The starting design was a nanobody set against a DUF7734 domain-containing protein from the Terrabacteria group.

Target sequence: MAITLSAGQRLEKYTQKCPQEVLLVTAEIDQELDEITIFKGFSSSLTRPTAFDPDVPILPESGKIIKIDRIKSPLNPENPDYIEQGLTWETIQPLLDSVGV

Starting nanobody: QLQLVESGGGLVQPGGSLRLSCAASGFTILEYFMAWVRQPHGKGLEYIATIWPGVDETWYSDSVKGRFTISRDNAKNTLYLQMNSLKPEDTAMYYCARLRLRGGLLEIEYKGQGTQVTVSS

Folding the sequences together gives this model.
Amino acid sequence: MAITLSAGQRLEKYTQKCPQEVLLVTAEIDQELDEITIFKGFSSSLTRPTAFDPDVPILPESGKIIKIDRIKSPLNPENPDYIEQGLTWETIQPLLDSVGV
Amino acid sequence: QLQLVESGGGLVQPGGSLRLSCAASGFTILEYFMAWVRQPHGKGLEYIATIWPGVDETWYSDSVKGRFTISRDNAKNTLYLQMNSLKPEDTAMYYCARLRLRGGLLEIEYKGQGTQVTVSS
């Protein structure tokens, strides 16, 4: 069975390959902004109740990615160490391609 | 109803150890950034340790790194802080907190009532 990976699944795989990085994704979901953290293959929503279900990604396919920021782990609660800010889905593609996701 | 209940504080001599517990109800701690924060008498809150949702990634402030260990037991929905080599400057009210990431910063969303730790001779 061929399954098309969602943007969220591709980003999760990226953080599995690059475990020193946290992705902070700002997305529009149902006309509301949400911030989703992705780290070591795990996604967590900060503005919606998180239901852990391995078959349902936290970032739904209907979500529109507004911004992706790359942060170096470990996350300092008061001073994040950003690697890169303001990526779009289009501008992150070379990075995802470079690690085979 | 969300609830965070800290316990395990007390009076201890310098160099001693304590283990704090935080029982959480109304939500699953594995799904959230969780933290221990402390407030010395008459001073502001200080983040001392955090743990990531979903993974065992942690951060420690320089004031406690190497002496304190944050952990969780997901089956008991309980957060822990193992405190070793305690110093008088560790005297404070210790709070368990659920955090949220907003604009790249971790903010306290909920905080318990606290448990007092007093380190003195």

All structures and effects described here were computed, and none was measured in an experiment. Residues are numbered sequentially along each chain, without an antibody numbering scheme.

On the target's strands, binder W52 and V55 lay against F39, binder E57 formed a salt bridge with K40, and binder L101 touched L24 and T37. The backbone of binder G103 hydrogen-bonded to target E35. Binder F33, Y47, W59, L105 and L106 gathered around a target loop spanning L75 to P80. Each step altered the best design so far, called the incumbent.

Step 1 changed E to Y at position 31, R to Q at 100, G to H at 104 and L to E at 105. Predicted affinity was lower. Binder E31 had touched target T50, and binder L105 had rested on target E78 and P80. The variant could not be placed reliably, so repulsion between the new glutamate and target E78 was only one possible cause.

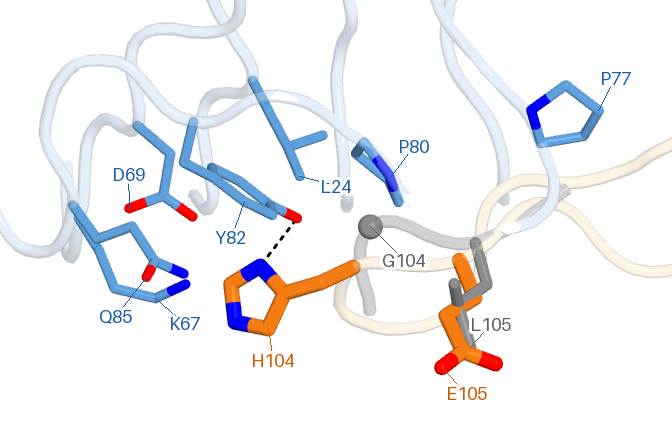
G to H at 104 and L to E at 105 near target L24, P80 and Y82, with old side chains gray, new ones orange and target residues blue. Dashes in these pictures mark polar contacts in a single prediction; some don't hold up in repeat predictions, and the text doesn't count them.

Step 2 changed only G to L at position 104, and predicted affinity fell. The glycine had just grazed target L24, P80 and Y82, and leucine left the binding mode uncertain. The binder loop may have needed glycine's small size or backbone freedom.

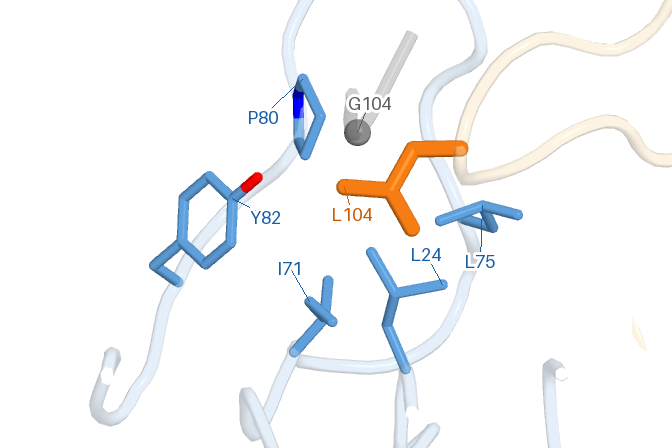
G to L at 104, beside target L24, P80 and Y82.

Step 3 paired V to M at position 55 with L to F at 106. Predicted affinity was higher, and this became the incumbent. Where valine had met only target F39, the longer methionine also reached F42, plausibly covering more aromatic surface. Binder F106 still lay on target L75 and P77 but lacked leucine's backbone hydrogen bond to P77.

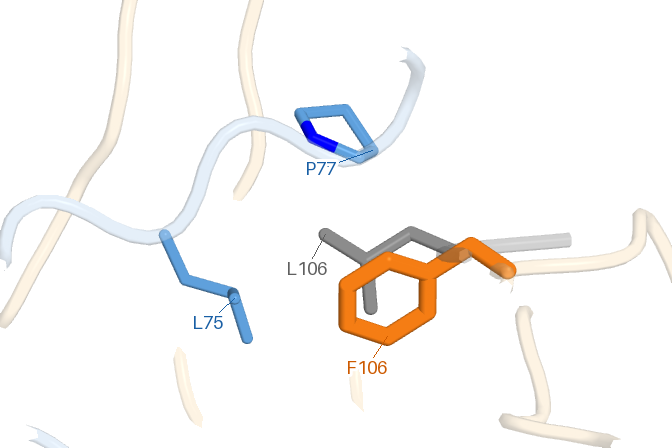
L to F at 106, with target L75 and P77.

Step 4 tried E to D at position 57 and F to L at 106. Predicted affinity was about the same, so the incumbent stayed. Aspartate kept the salt bridge to target K40, and leucine regained the backbone bond to target P77. This hinted that methionine had mattered more in the preceding gain.

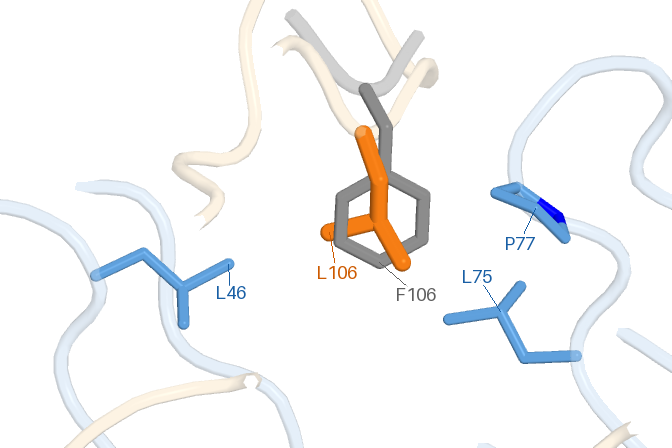
F to L at 106, with target L46, L75 and P77.

Step 5 combined F to Y at position 33, W to H at 52, P to R at 53 and M to V at 55. Predicted affinity was far lower. The replaced residues had covered much of the site, including target V22, F39, F42, S44 and L75. No dependable complex emerged, and no single change could be blamed.

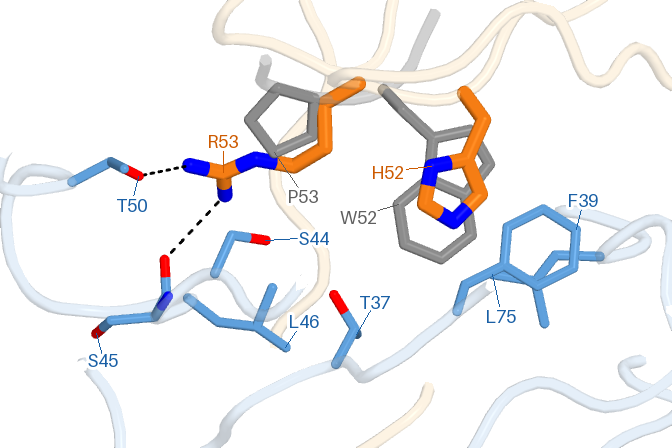
P to R at 53 and W to H at 52, near target F39, S44 and L75.

Step 6 changed L to A at position 30 and E to L at 57, giving much lower predicted affinity. Binder L30 had touched the target's F52, while binder E57 had paired with target K40. Leucine cannot form that salt bridge, a plausible cost, although the variant's placement was too uncertain to confirm it.

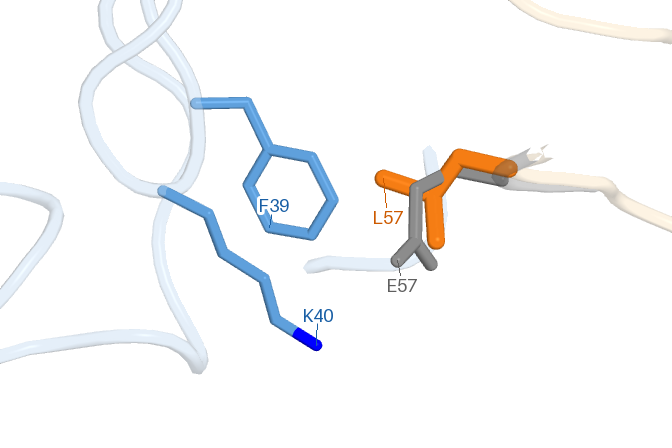
E to L at 57, beside target F39 and K40.

Step 7, W to F at position 52, left predicted affinity essentially unchanged and was not kept. The smaller ring held on to target V22, F39 and L75 and gave up T37, a contact that seemed dispensable in this design.

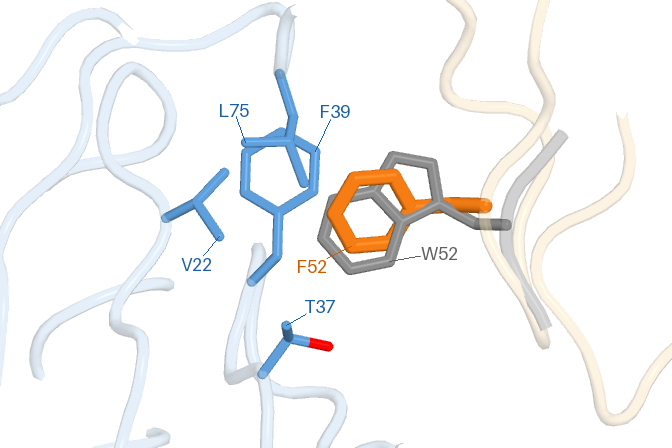
W to F at 52, among target V22, T37, F39 and L75.

Step 8 changed P to R at position 53. Predicted affinity was far higher, and arginine was carried forward. Proline had simply rested against target S44, whereas arginine hydrogen-bonded to S44 and the backbone of S45. A long donor side chain appeared to suit this polar stretch of strand, outweighing contacts lost at binder positions 30 to 32. The same change had been part of step 5, showing how a group of changes can conceal a useful one.

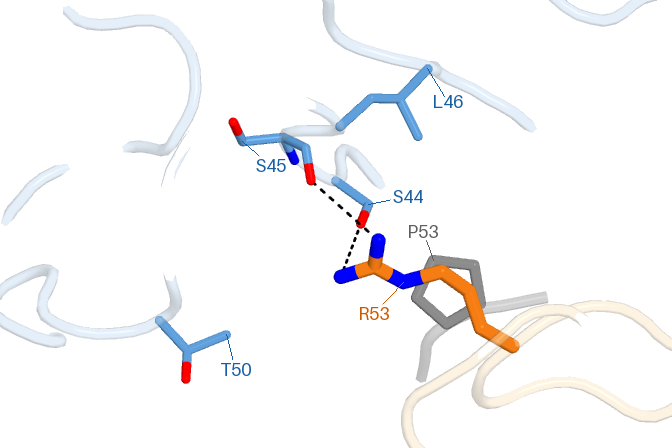
P to R at 53, with target S44, S45 and L46.

Step 9 introduced T to V at position 50 and G to V at 104. Predicted affinity dropped sharply. Binder T50 had sat against target P77, but the variant had no trustworthy fit to compare. A branched residue at 104 may have strained the loop, in keeping with step 2.

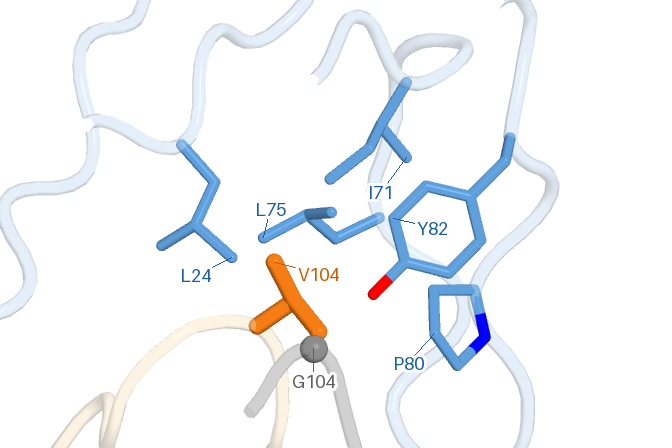
G to V at 104, near target L24, P80 and Y82.

Step 10 changed W to S at position 59, L to F at 101, R to N at 102 and G to Q at 104. The result was far lower predicted affinity. Tryptophan had spanned target P74 to P77, while serine offered only a hydrogen bond to the L75 backbone. Binder F101 reached target L24 and E35, and binder Q104 engaged target Y82, but binder G103 lost its bond to E35. The new contacts apparently could not offset the losses.

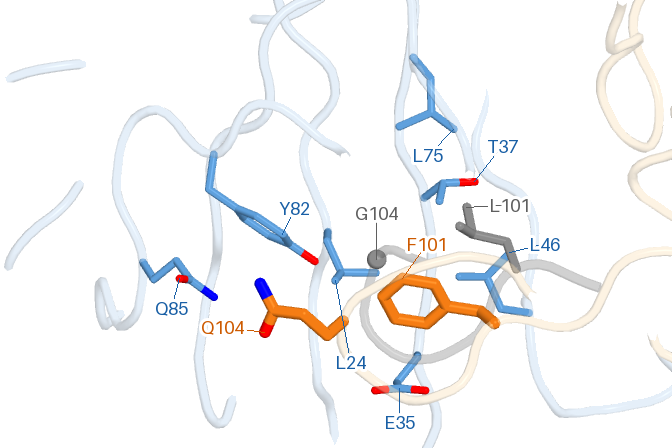
L to F at 101 and G to Q at 104, with target L24, E35, L46 and Y82.

Step 11 brought F to Y at position 33, R to N at 53, R to S at 102 and G to A at 103. Predicted affinity was much lower. Tyrosine gained a bond to the backbone of target L75, but the short asparagine bonded to target S44 without reaching S45. Alanine also lacked glycine's backbone bonds to target E35 and Y82. Either loss could have contributed.

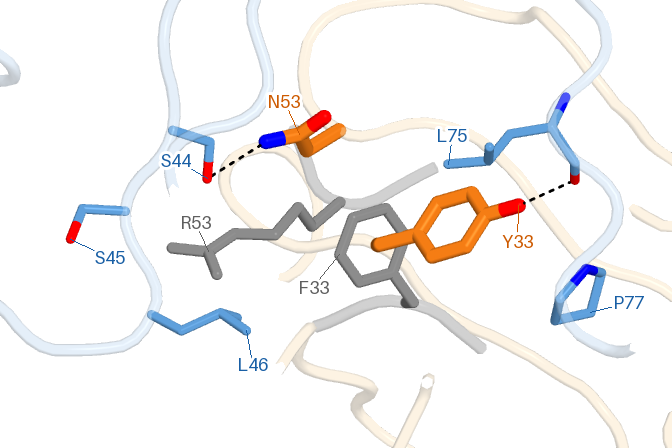
R to N at 53 and F to Y at 33, with target S44, S45 and L75.

Step 12 changed W to D at position 52, M to W at 55, L to N at 101 and F to M at 106. Predicted affinity fell steeply, and no convincing arrangement was found. Binder W52 and L101 had covered hydrophobic target residues, including F39, L46 and L75, which would probably be poor partners for aspartate and asparagine.

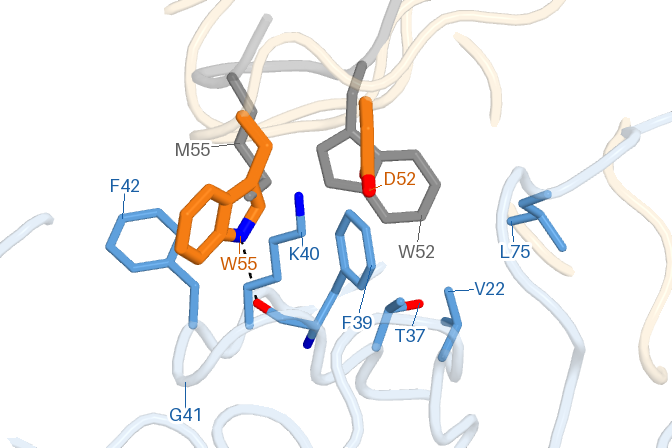
M to W at 55 and W to D at 52, near target V22, F39, F42 and L75.

Step 13 joined G to A at position 104 with F to V at 106, and predicted affinity came out far lower. The complex was unresolved. Valine may have been too short to cover target L75 and P77, or even a methyl group at 104 may have disturbed the binder loop.

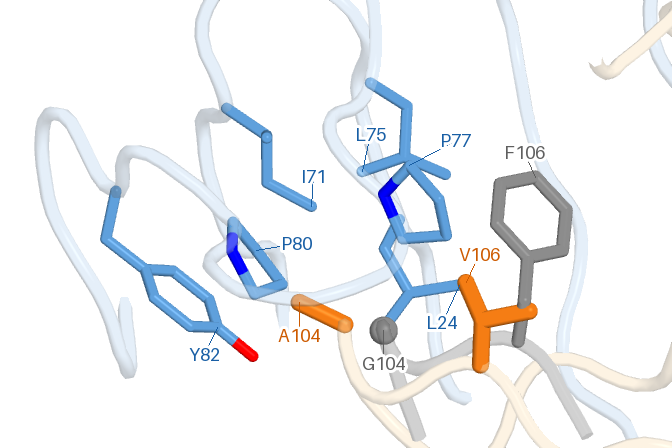
G to A at 104 and F to V at 106, near target L75, P77, P80 and Y82.

Step 14 tried R to E at position 53, M to V at 55, E to D at 57 and G to S at 103. Together they lowered predicted affinity greatly. Glutamate bonded to target S44 and T50 but not the S45 backbone, and valine fell short of target F42. Those losses may have dominated, since aspartate kept the bridge to target K40 and serine added a bond to target E35.

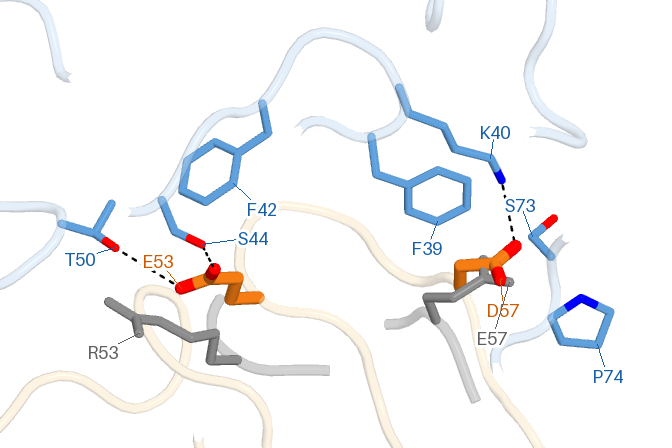
R to E at 53 and E to D at 57, with target K40, F42, S44 and T50.

Step 15 changed T to Q at position 58. Predicted affinity hardly moved, and the incumbent remained. Both side chains merely brushed target P74, consistent with a peripheral position.

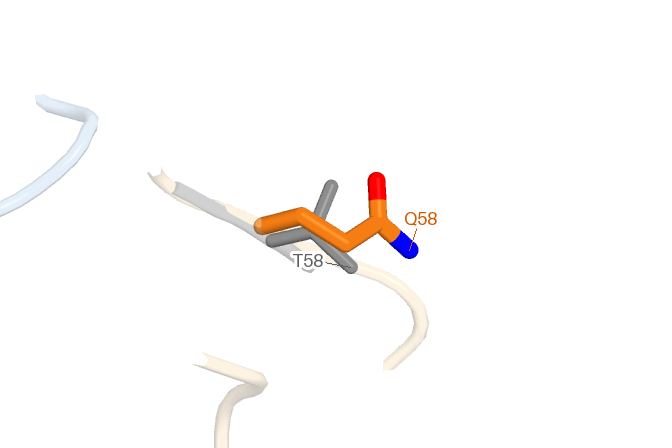
T to Q at 58, with no target residue close enough to be drawn.

Step 16 repeated W to F at position 52, now beside binder R53. Predicted affinity was far lower. The ring again lost target T37, while binder L101 left target L46 and binder L105 left target P80. Other contacts were gained, so the size of the drop was not clearly explained. A change that had been neutral in one design proved costly in another.

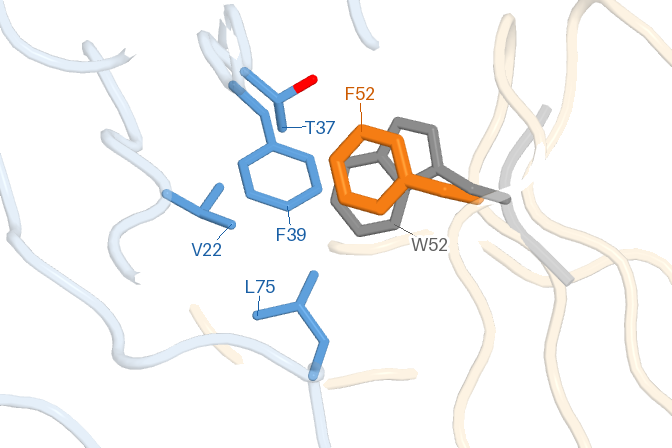
W to F at 52, with target V22, T37, F39 and L75.

Step 17 changed M to V at position 55 alone, which made predicted affinity much lower. Methionine had spanned target F39 and F42, and without it the nanobody had no well-defined placement. Valine had been compatible with the starting complex, but this incumbent seemed to depend on the longer reach.

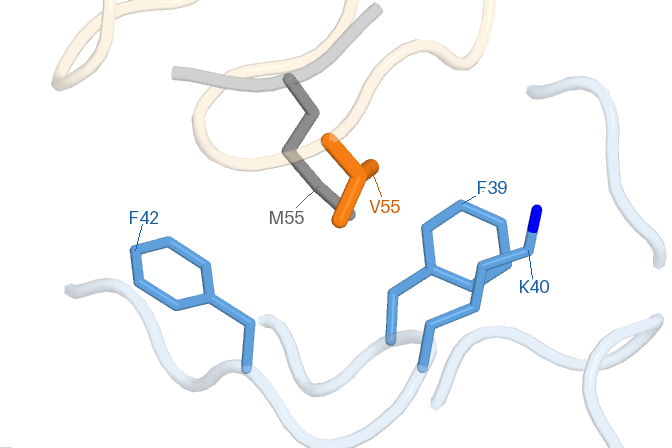
M to V at 55, beside target F39, K40 and F42.

Step 18 combined I to V at position 29, W to F at 52, G to F at 54 and T to Q at 58. Predicted affinity was higher, and all four changes were kept. Binder F54 lay against target F42 and S44, where glycine had made no lasting contact. Binder F52 retained target V22, F39 and L75, while binder V29 and Q58 made little or no contact. Elsewhere, the backbone of binder G104 gained a bond to target Y82. The added ring was a plausible source of the gain, but it was never tested alone.

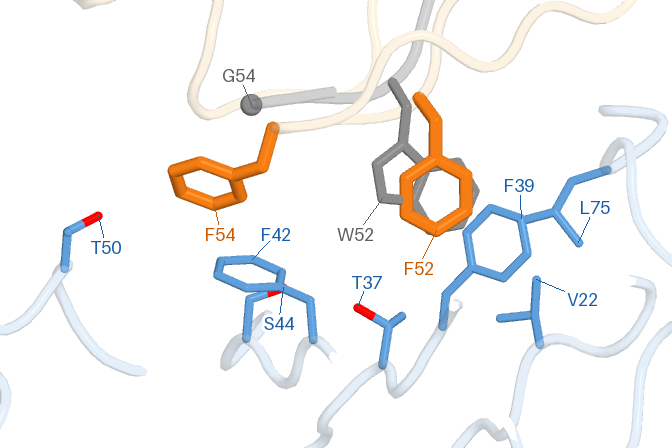
W to F at 52 and G to F at 54, with target V22, F39, F42, S44 and L75.

Step 19 changed W to M at position 59. Predicted affinity was far lower, and the variant could not be positioned with confidence. Tryptophan's broad ring had covered target P74, L75, N76 and P77, a surface that a slender, flexible methionine probably could not match.

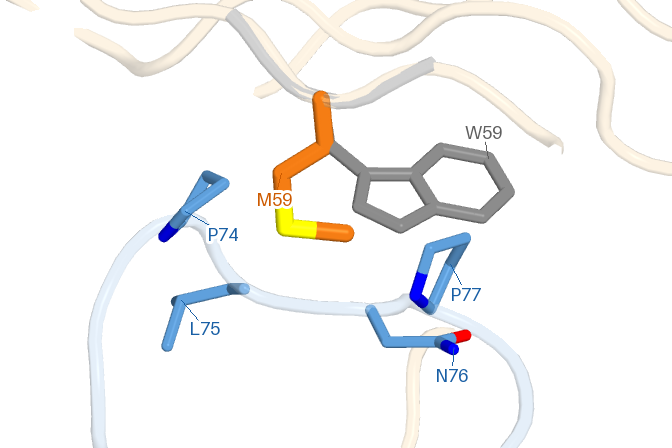
W to M at 59, laid onto the earlier design's pose beside target P74, L75, N76 and P77.

The best design overall came from step 18, with a confidently modelled interface and far higher predicted affinity than the start. It carried I to V at position 29, W to F at 52, P to R at 53, G to F at 54, V to M at 55, T to Q at 58 and L to F at 106.

Final nanobody: QLQLVESGGGLVQPGGSLRLSCAASGFTVLEYFMAWVRQPHGKGLEYIATIFRFMDEQWYSDSVKGRFTISRDNAKNTLYLQMNSLKPEDTAMYYCARLRLRGGLFEIEYKGQGTQVTVSS

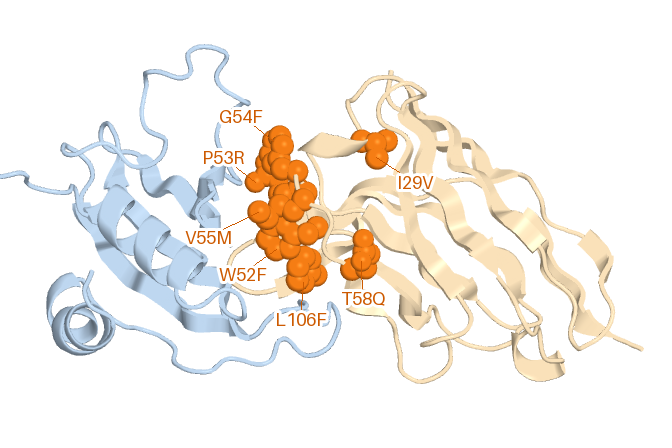
The whole final complex, with the target pale blue, the binder pale orange and side chains that differ from the start as orange spheres.

Against this target, the predictions favored hydrophobic coverage bordered by hydrogen bonds. The clearest preferences in the binder were arginine at 53 to reach target S44 and S45, methionine at 55 across target F39 and F42, and tryptophan at 59 along target P74 to P77. Less direct evidence supported an aromatic ring at 54 beside target F42, an acidic residue at 57 facing target K40, and leucine or phenylalanine at 106 over target L75 and P77. Binder position 52 did best with a large hydrophobic ring, the choice of tryptophan or phenylalanine depending on the rest of the design.

The predictions also favored keeping glycine at binder positions 103 and 104, whose backbones bonded to target E35 and Y82, although 103 was never changed alone. They argued against adding a side chain at 104, shrinking those at 55 or 59, and setting small polar residues against the target's hydrophobic patches.